# A nanobody against a DUF3081 domain-containing protein

The surface this nanobody covers, on a DUF3081 domain-containing protein from Gammaproteobacteria, takes in one face of a helix near the N-terminus and the neighbouring strands and loops. It mixes aromatic and aliphatic side chains with polar and charged ones.

Target sequence: MALHKYLSIFNRVIEHGERRNDKYHSHGLTAWHDFEGYTCFIGYRELTMTIYFHNKYTYDTPDRQTLTEFETLIDQLTNDKAFHG

Starting nanobody: QVQLVESGGGLVQAGGSLRLSCAASGNLYFIHAVGWYRQTPGSQRELVATIFAIGNRFAGNTNYVDSVKGRFTISGDNAKNTVYLQMSSLKPEDTAVYYCNLKQFSEGGLYIEAYWGQGTQVTVSS

The two are predicted to dock like this:
Amino acid sequence: MALHKYLSIFNRVIEHGERRNDKYHSHGLTAWHDFEGYTCFIGYRELTMTIYFHNKYTYDTPDRQTLTEFETLIDQLTNDKAFHG
Amino acid sequence: QVQLVESGGGLVQAGGSLRLSCAASGNLYFIHAVGWYRQTPGSQRELVATIFAIGNRFAGNTNYVDSVKGRFTISGDNAKNTVYLQMSSLKPEDTAVYYCNLKQFSEGGLYIEAYWGQGTQVTVSS
């Protein structure tokens, strides 16, 4: 799974999402960043995807179903012209 | 390739003001954040302030370290791709080389990349 779709969606949620307490919310996703800008985060329910400097990432999820839903949503939004456009 | 050119440093008396500028040029794709850092000899480079971009405009969060809150203001001019650090109520402990750092998403959005300027000296005399 290519990292570029996650960063593209991150940027879109930041750009068009509802800002609450320094986090941005759109389409069931939450986007935020650290104090310095080295780390970006995408949240979906209890799952947090952490994108590090130099093309590294991790994510934390309590179960497989949440991960599957997240990946499905990412794929749907990646191909959604209205979301990007 | 991105180039950052800092300017506006110099010698100033305590209580004075300076405005630093960081002009960015080159292959700018999706700017994420621009930060000011400072360094004294024998110490690690430390963060001073960060401004975040939304849609390549400097309209996102601004963050300051505690030692400069209320005295320094970070801002940007999107037409010039330039970020400023307005420094007021300067103290001798603000003496340092100030560096600009730009973080952007790479072409194609694959990763975050960072660039540093050459630095500009700020000297605050007592």

All structures and binding effects here come from computation, not experiment. Each variant is made from the current lead, the best design so far, and compared with it. Numbering is sequential along each chain and follows no antibody scheme.

## 1. Ala33 to Asp and Phe105 to Leu

The binder's Ala33, in CDR1, only grazes target Glu36, while Phe105, in CDR3, nestles among target Leu7, Phe10, Asn11 and Cys40. Carrying Asp33 and Leu105, the binder is predicted to attach far less firmly. No reliable pose emerges. An acid beside Glu36 and a smaller side chain in a mostly hydrophobic patch could both hurt, but we cannot separate them.

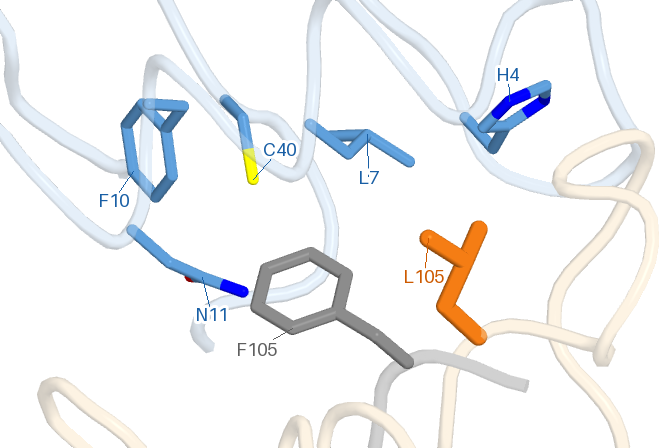
Phe105 to Leu near target Leu7, Phe10, Asn11 and Cys40, with the old side chain gray, the new one orange and target residues blue. The close-ups each come from a single predicted structure, whose polar contacts are dashed; a bond that most other predictions lack is treated as absent in the text.

## 2. Phe52 to Leu

Phe52, in CDR2, rests against target His33, Phe35 and Gly37. Relative to the current lead, leucine makes the modelled interaction much weaker. The binder cannot be placed with confidence, but this stretch of the target probably needs a flat ring that a branched side chain cannot mimic.

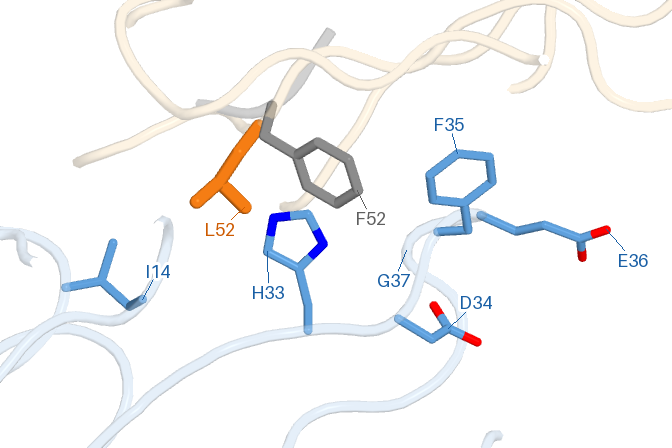
Phe52 to Leu beside target His33, Phe35 and Gly37.

## 3. Leu110 to Lys

Leu110, in CDR3, leans on target His4. If we introduce lysine, we expect tighter binding, and this variant becomes the current lead. Lys110 only brushes target Leu3, His4, Leu7 and Asn55, so the contacts do not explain the gain. A charged tip may simply suit a partly exposed position.

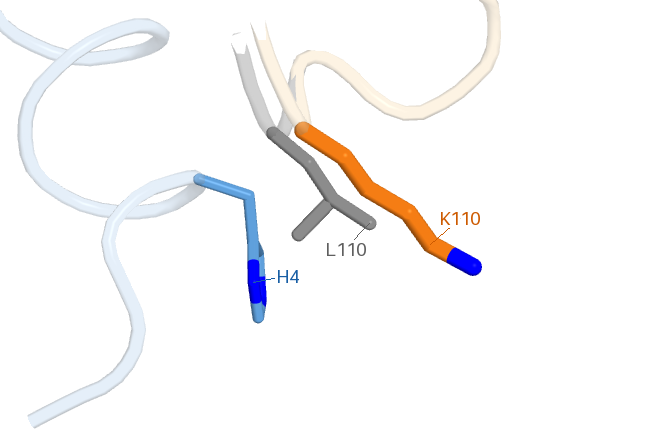
Leu110 to Lys beside target His4.

## 4. His32 to Asn and Lys110 to Leu

His32, in CDR1, touches target Phe10, His33 and Gly37 and hydrogen-bonds to the Gly37 backbone, while the binder's Lys110 skims the helix and target Asn55. Following both mutations, the binder is predicted to bind less tightly.

Asn32 hydrogen-bonds to His33 and Gly37 but gives up the ring's packing, and Leu110 makes the same light contacts as lysine. Binder Asn61 also loses target His33, and binder Ala59 its backbone bond to target Arg19. Undoing the previous gain probably contributes, so the share due to Asn32 is unclear.

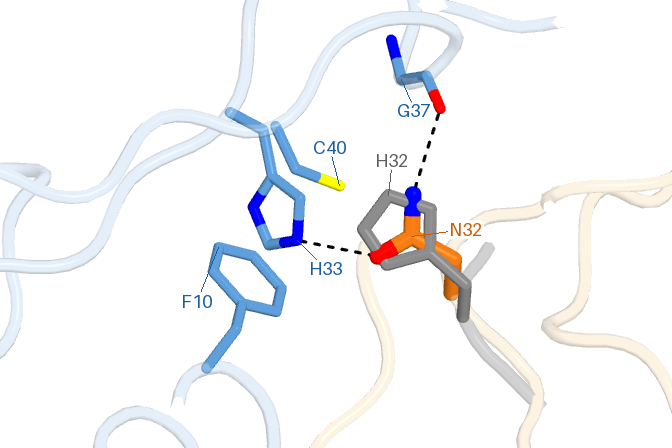
His32 to Asn among target Phe10, His33, Gly37 and Cys40.

## 5. Phe52 to Tyr

This mutation adds a hydroxyl to the binder ring lying against target His33, Phe35 and Gly37. It greatly weakens predicted affinity. There is no trustworthy pose to inspect, though the site may accommodate a polar tip poorly.

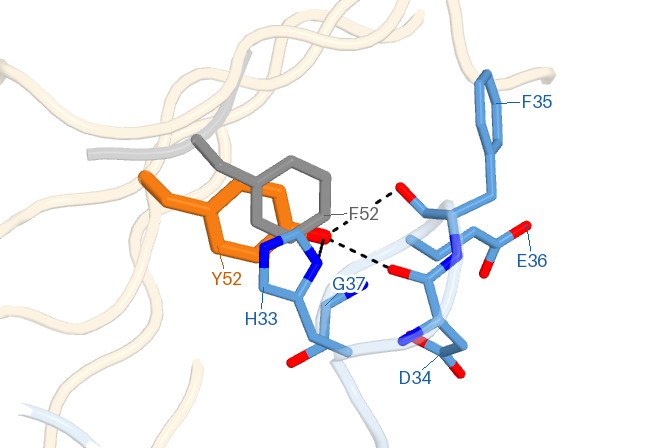
Phe52 to Tyr alongside target His33 through Gly37.

## 6. Phe105 to His and Lys110 to Asp

The binder's Phe105 sits among target Leu7, Phe10, Asn11 and Cys40, and its Lys110 lies loosely near target His4. Carrying His105 and Asp110, the binder is expected to attach less firmly.

His105 keeps Leu7 and hydrogen-bonds to Asn11 but loses Phe10 and Cys40. Asp110 bonds to His4, while binder Ala59 loses its bond to target Arg19. The new polar contacts apparently fail to repay the losses, although either mutation could be responsible.

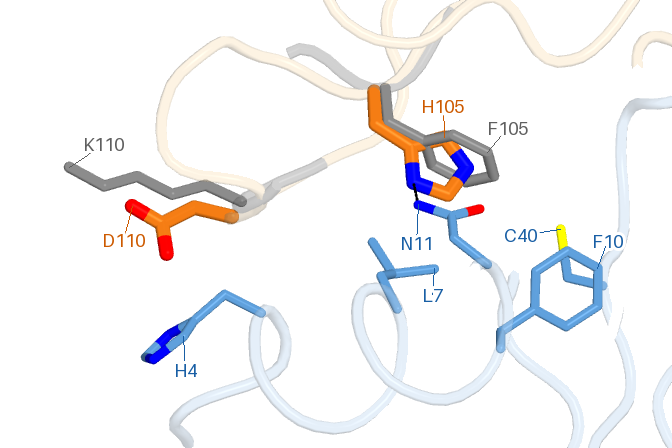
Phe105 to His and Lys110 to Asp with target His4, Leu7, Phe10, Asn11 and Cys40.

## 7. Gly109 to Ala

Gly109, in CDR3, makes only glancing contact with target His4 and Leu7. Relative to the current lead, alanine makes the computed interaction stronger, and it is carried forward with Lys110. Ala109 settles against target Leu7 and Ser8. Its methyl probably fills a small gap along the helix and may also stiffen the binder's loop.

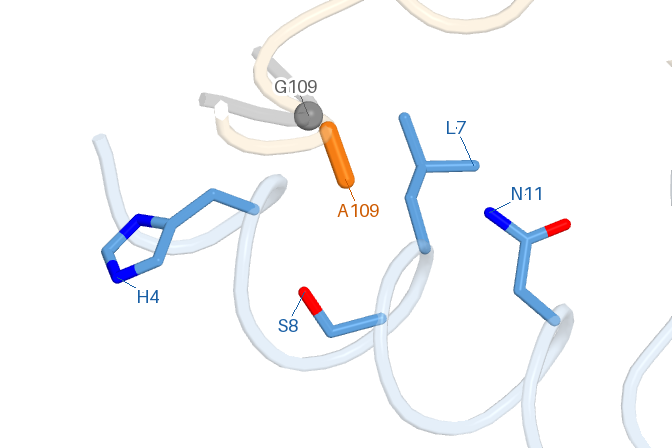
Gly109 to Ala near target His4, Leu7, Ser8 and Asn11.

## 8. Phe105 to Trp

Here the binder ring facing target Leu7, Phe10, Asn11 and Cys40 is enlarged. If we introduce tryptophan, the prediction is looser binding. Trp105 keeps those partners and adds a hydrogen bond to Asn11, but binder His32 loses target Cys40 and binder Ala109 loses target Ser8. The extra bulk seems to unseat its neighbours.

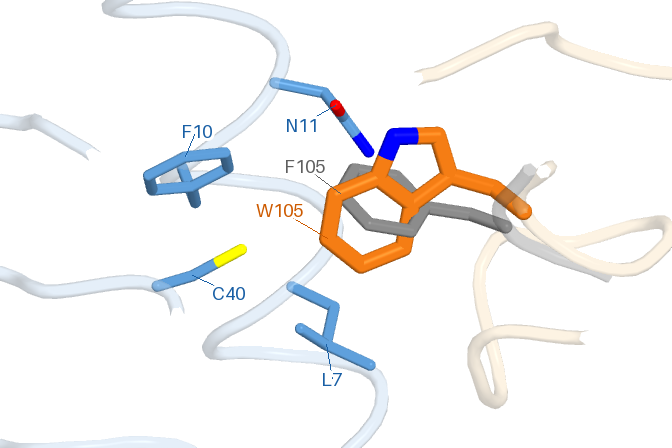
Phe105 to Trp among target Leu7, Phe10, Asn11 and Cys40.

## 9. His32 to Trp

The binder's His32 fits against target Phe10, His33, Gly37 and Cys40. Following mutation to tryptophan, the binder is predicted to bind far less tightly. Trp32 retains the hydrogen bond to the Gly37 backbone but no longer packs against that residue, and binder Phe105 loses Cys40. This suggests that the two binder rings share a limited space.

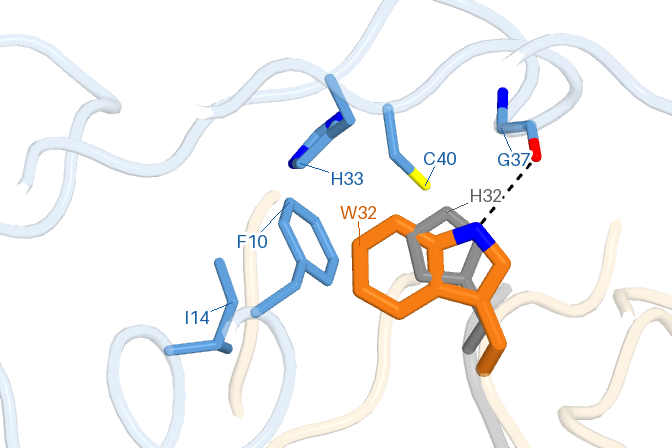
His32 to Trp with target Phe10, His33, Gly37 and Cys40.

## 10. Phe52 to His and Gly55 to Tyr

In the current lead, Phe52 contacts target His33, Phe35, Glu36 and Gly37, while Gly55, also in CDR2, just reaches target Glu15. Together, the mutations sharply weaken computed affinity. No dependable pose results, so a more polar ring at 52 and added bulk at 55 both remain possible causes.

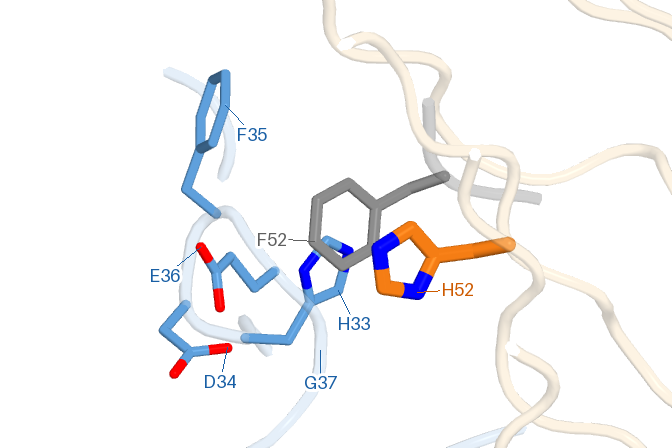
Phe52 to His alongside target His33 through Gly37.

## 11. Thr50 to Leu

Thr50, in CDR2, lightly touches target Phe35 and Glu36. Carrying leucine here, the binder is expected to attach less firmly. Leu50 presses against Glu36, while binder Phe52 loses Phe35. The larger side chain appears to gain its contact at the expense of a more useful one.

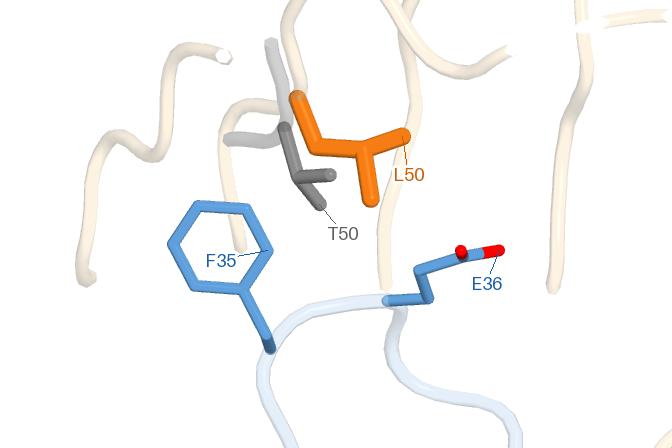
Thr50 to Leu beside target Phe35 and Glu36.

## 12. Phe52 to Tyr

This mutation recurs on a lead that now includes Ala109, with Phe52 against target His33, Phe35, Glu36 and Gly37. Relative to that lead, tyrosine makes the predicted interaction much weaker.

This time there is a pose to read. Tyr52 hydrogen-bonds to target His33 and the backbone of Asp34 and Gly37, but leaves Phe35 and Glu36. Satisfying the hydroxyl probably shifts the ring, and burying it costs its bonds to water.

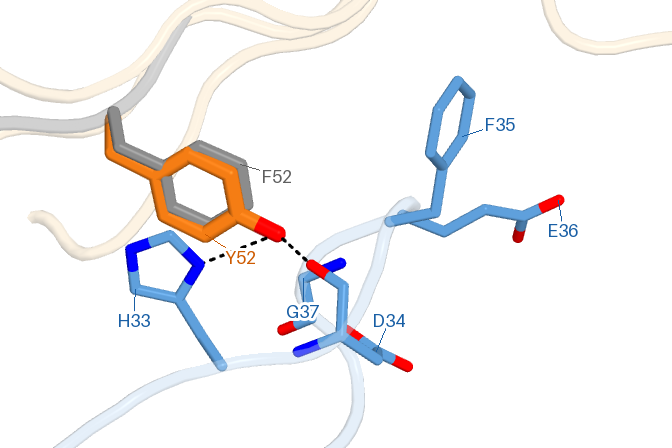
Phe52 to Tyr with target His33, Asp34, Phe35, Glu36 and Gly37.

## 13. Thr50 to Asn and Gly55 to Asp

Both binder residues make marginal contacts, Thr50 with target Phe35 and Glu36, and Gly55 with target Glu15. If we introduce both mutations, we expect much looser binding. Asn50 hydrogen-bonds to the Phe35 backbone, but binder Phe52 again loses Phe35, and Asp55 brings a negative charge up against Glu15. Repulsion and disturbed packing may both contribute.

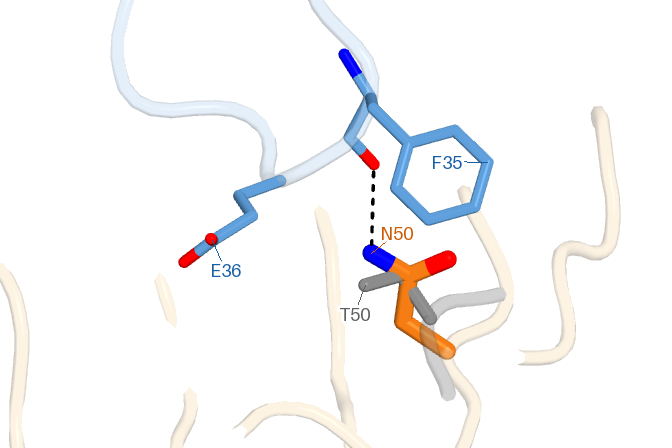
Thr50 to Asn beside target Phe35 and Glu36.

## 14. Phe52 to Lys

A flexible, charged chain replaces the binder ring that meets target His33 and Phe35 through Gly37. Following this mutation, the binder is predicted to bind far less tightly. The complex has no convincing pose. Any attraction to target Glu36 presumably cannot make up for the aromatic surface.

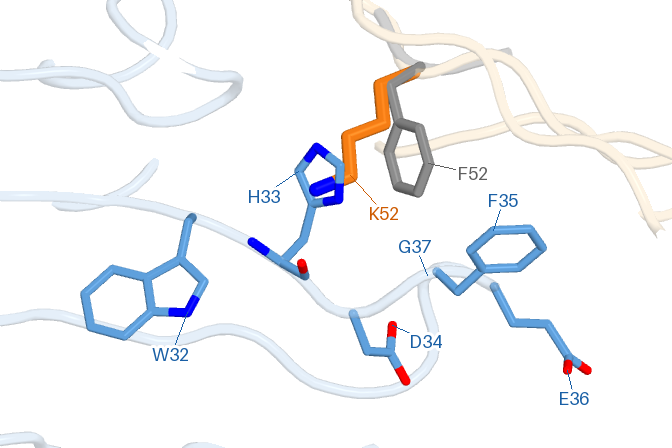
Phe52 to Lys, laid onto the earlier design's pose, with target Trp32 through Gly37.

## 15. Gly108 to Asp

Gly108, in CDR3, skims target His4 and Ser8. Aspartate here weakens modelled affinity. Asp108 only grazes His4, while binder Ala109 loses target Leu7 and Ser8 and binder His32 loses target Cys40. Glycine may permit a backbone shape that holds the loop against the helix.

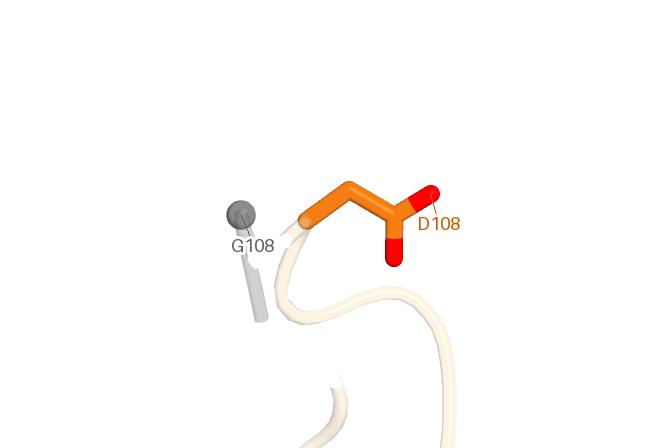
Gly108 to Asp, with no target residue near enough to be drawn.

## 16. Ala59 to Lys and Ile112 to Val

Ala59, in CDR2, hydrogen-bonds through its backbone to target Arg19, and Ile112, in CDR3, rests on target Phe53. Carrying Lys59 and Val112, the binder is predicted to attach more firmly, and both pass into the current lead.

Lys59 keeps the same backbone bond. Val112 touches target Leu7, Phe53 and Asn55, and its backbone bonds to Asn55. Binder His32, Lys103 and Phe105 now reach Phe53, although Ala114 lets go of it. The shorter side chain at 112 may let CDR3 sit closer, but this variant alone cannot divide the credit.

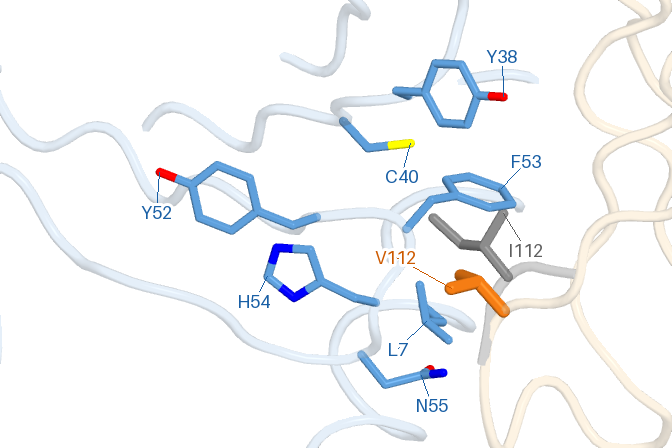
Ile112 to Val near target Leu7, Phe53 and Asn55.

## 17. His32 to Tyr

The binder's His32 now contacts target Phe10, His33, Gly37, Cys40 and Phe53. Relative to the current lead, tyrosine makes the computed interaction much weaker. Tyr32 loses Phe53 and the hydrogen bond to the Gly37 backbone. Binder Phe105 also leaves Phe53, which Ala114 regains, and Lys110 parts from target His4. Tyrosine seems too long to reproduce histidine's fit.

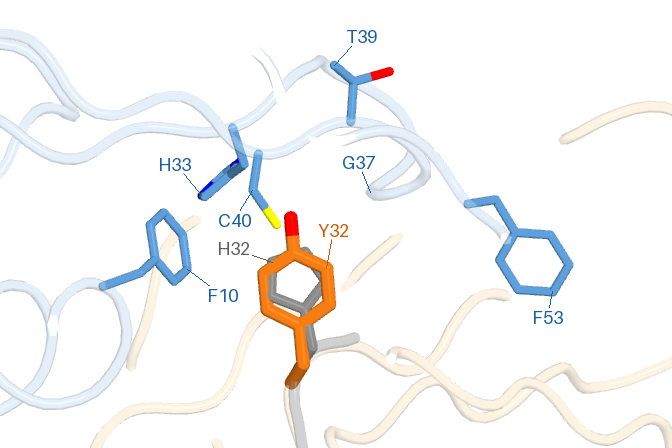
His32 to Tyr among target Phe10, His33, Gly37, Cys40 and Phe53.

## 18. Val112 to Ile

The binder's Val112 touches target Leu7, Phe53 and Asn55, with a backbone bond to Asn55. If we restore isoleucine while keeping Lys59, the prediction is looser binding. Ile112 retains only Phe53, binder His32 and Lys103 lose that ring, and binder Phe30 loses target Asn11. This isolates a benefit from valine, probably through a closer fit, while the contribution of Lys59 stays unknown.

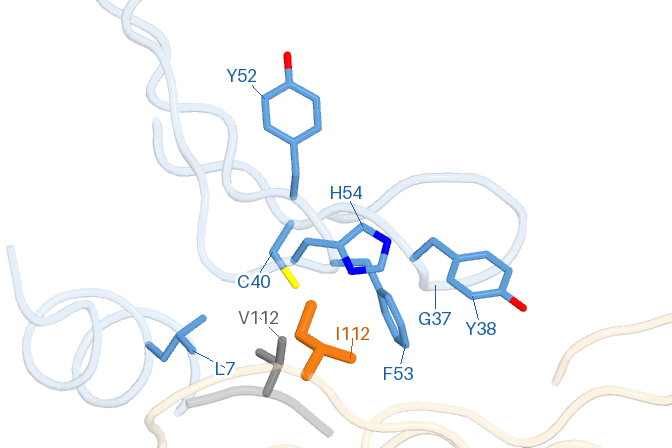
Val112 to Ile near target Leu7, Tyr38 and Phe53.

## The resulting design and the target's preferences

The best design is variant 16, which carries Ala59 to Lys, Gly109 to Ala, Leu110 to Lys and Ile112 to Val. It is predicted to bind far better than the starting nanobody, with a confidently modelled interface.

Final sequence: QVQLVESGGGLVQAGGSLRLSCAASGNLYFIHAVGWYRQTPGSQRELVATIFAIGNRFKGNTNYVDSVKGRFTISGDNAKNTVYLQMSSLKPEDTAVYYCNLKQFSEGAKYVEAYWGQGTQVTVSS

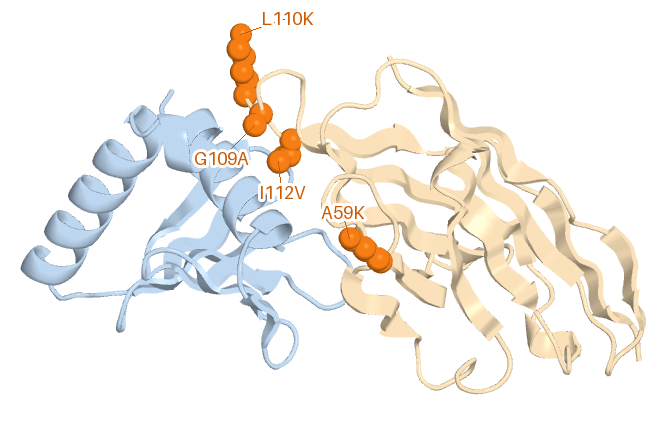
The whole final complex, with the target pale blue, the binder pale orange and the side chains that differ from the start as orange spheres.

The predictions favor a binder built around three rings. His32 combines compact packing with a hydrogen bond to the target's Gly37 backbone. Phe52 lies against target His33 and Gly37, and every variant replacing it fares far worse. Phe105 fills the patch around target Leu7, Phe10 and Cys40. Binder Ile54 and Lys103 and the framework residues Tyr37, Leu47, Asn61 and Asn63 extend the interface, though their preferences are untested.

In CDR3, the predictions favor glycine at 108, alanine at 109 against the helix, lysine over leucine at 110, and valine at 112 beside target Phe53 and Asn55. They disfavor larger rings at 32 and 105, replacements for Thr50 that disturb Phe52, and possibly an acid near target Glu15. Above all, they argue against gaining a hydrogen bond at the cost of close aromatic packing.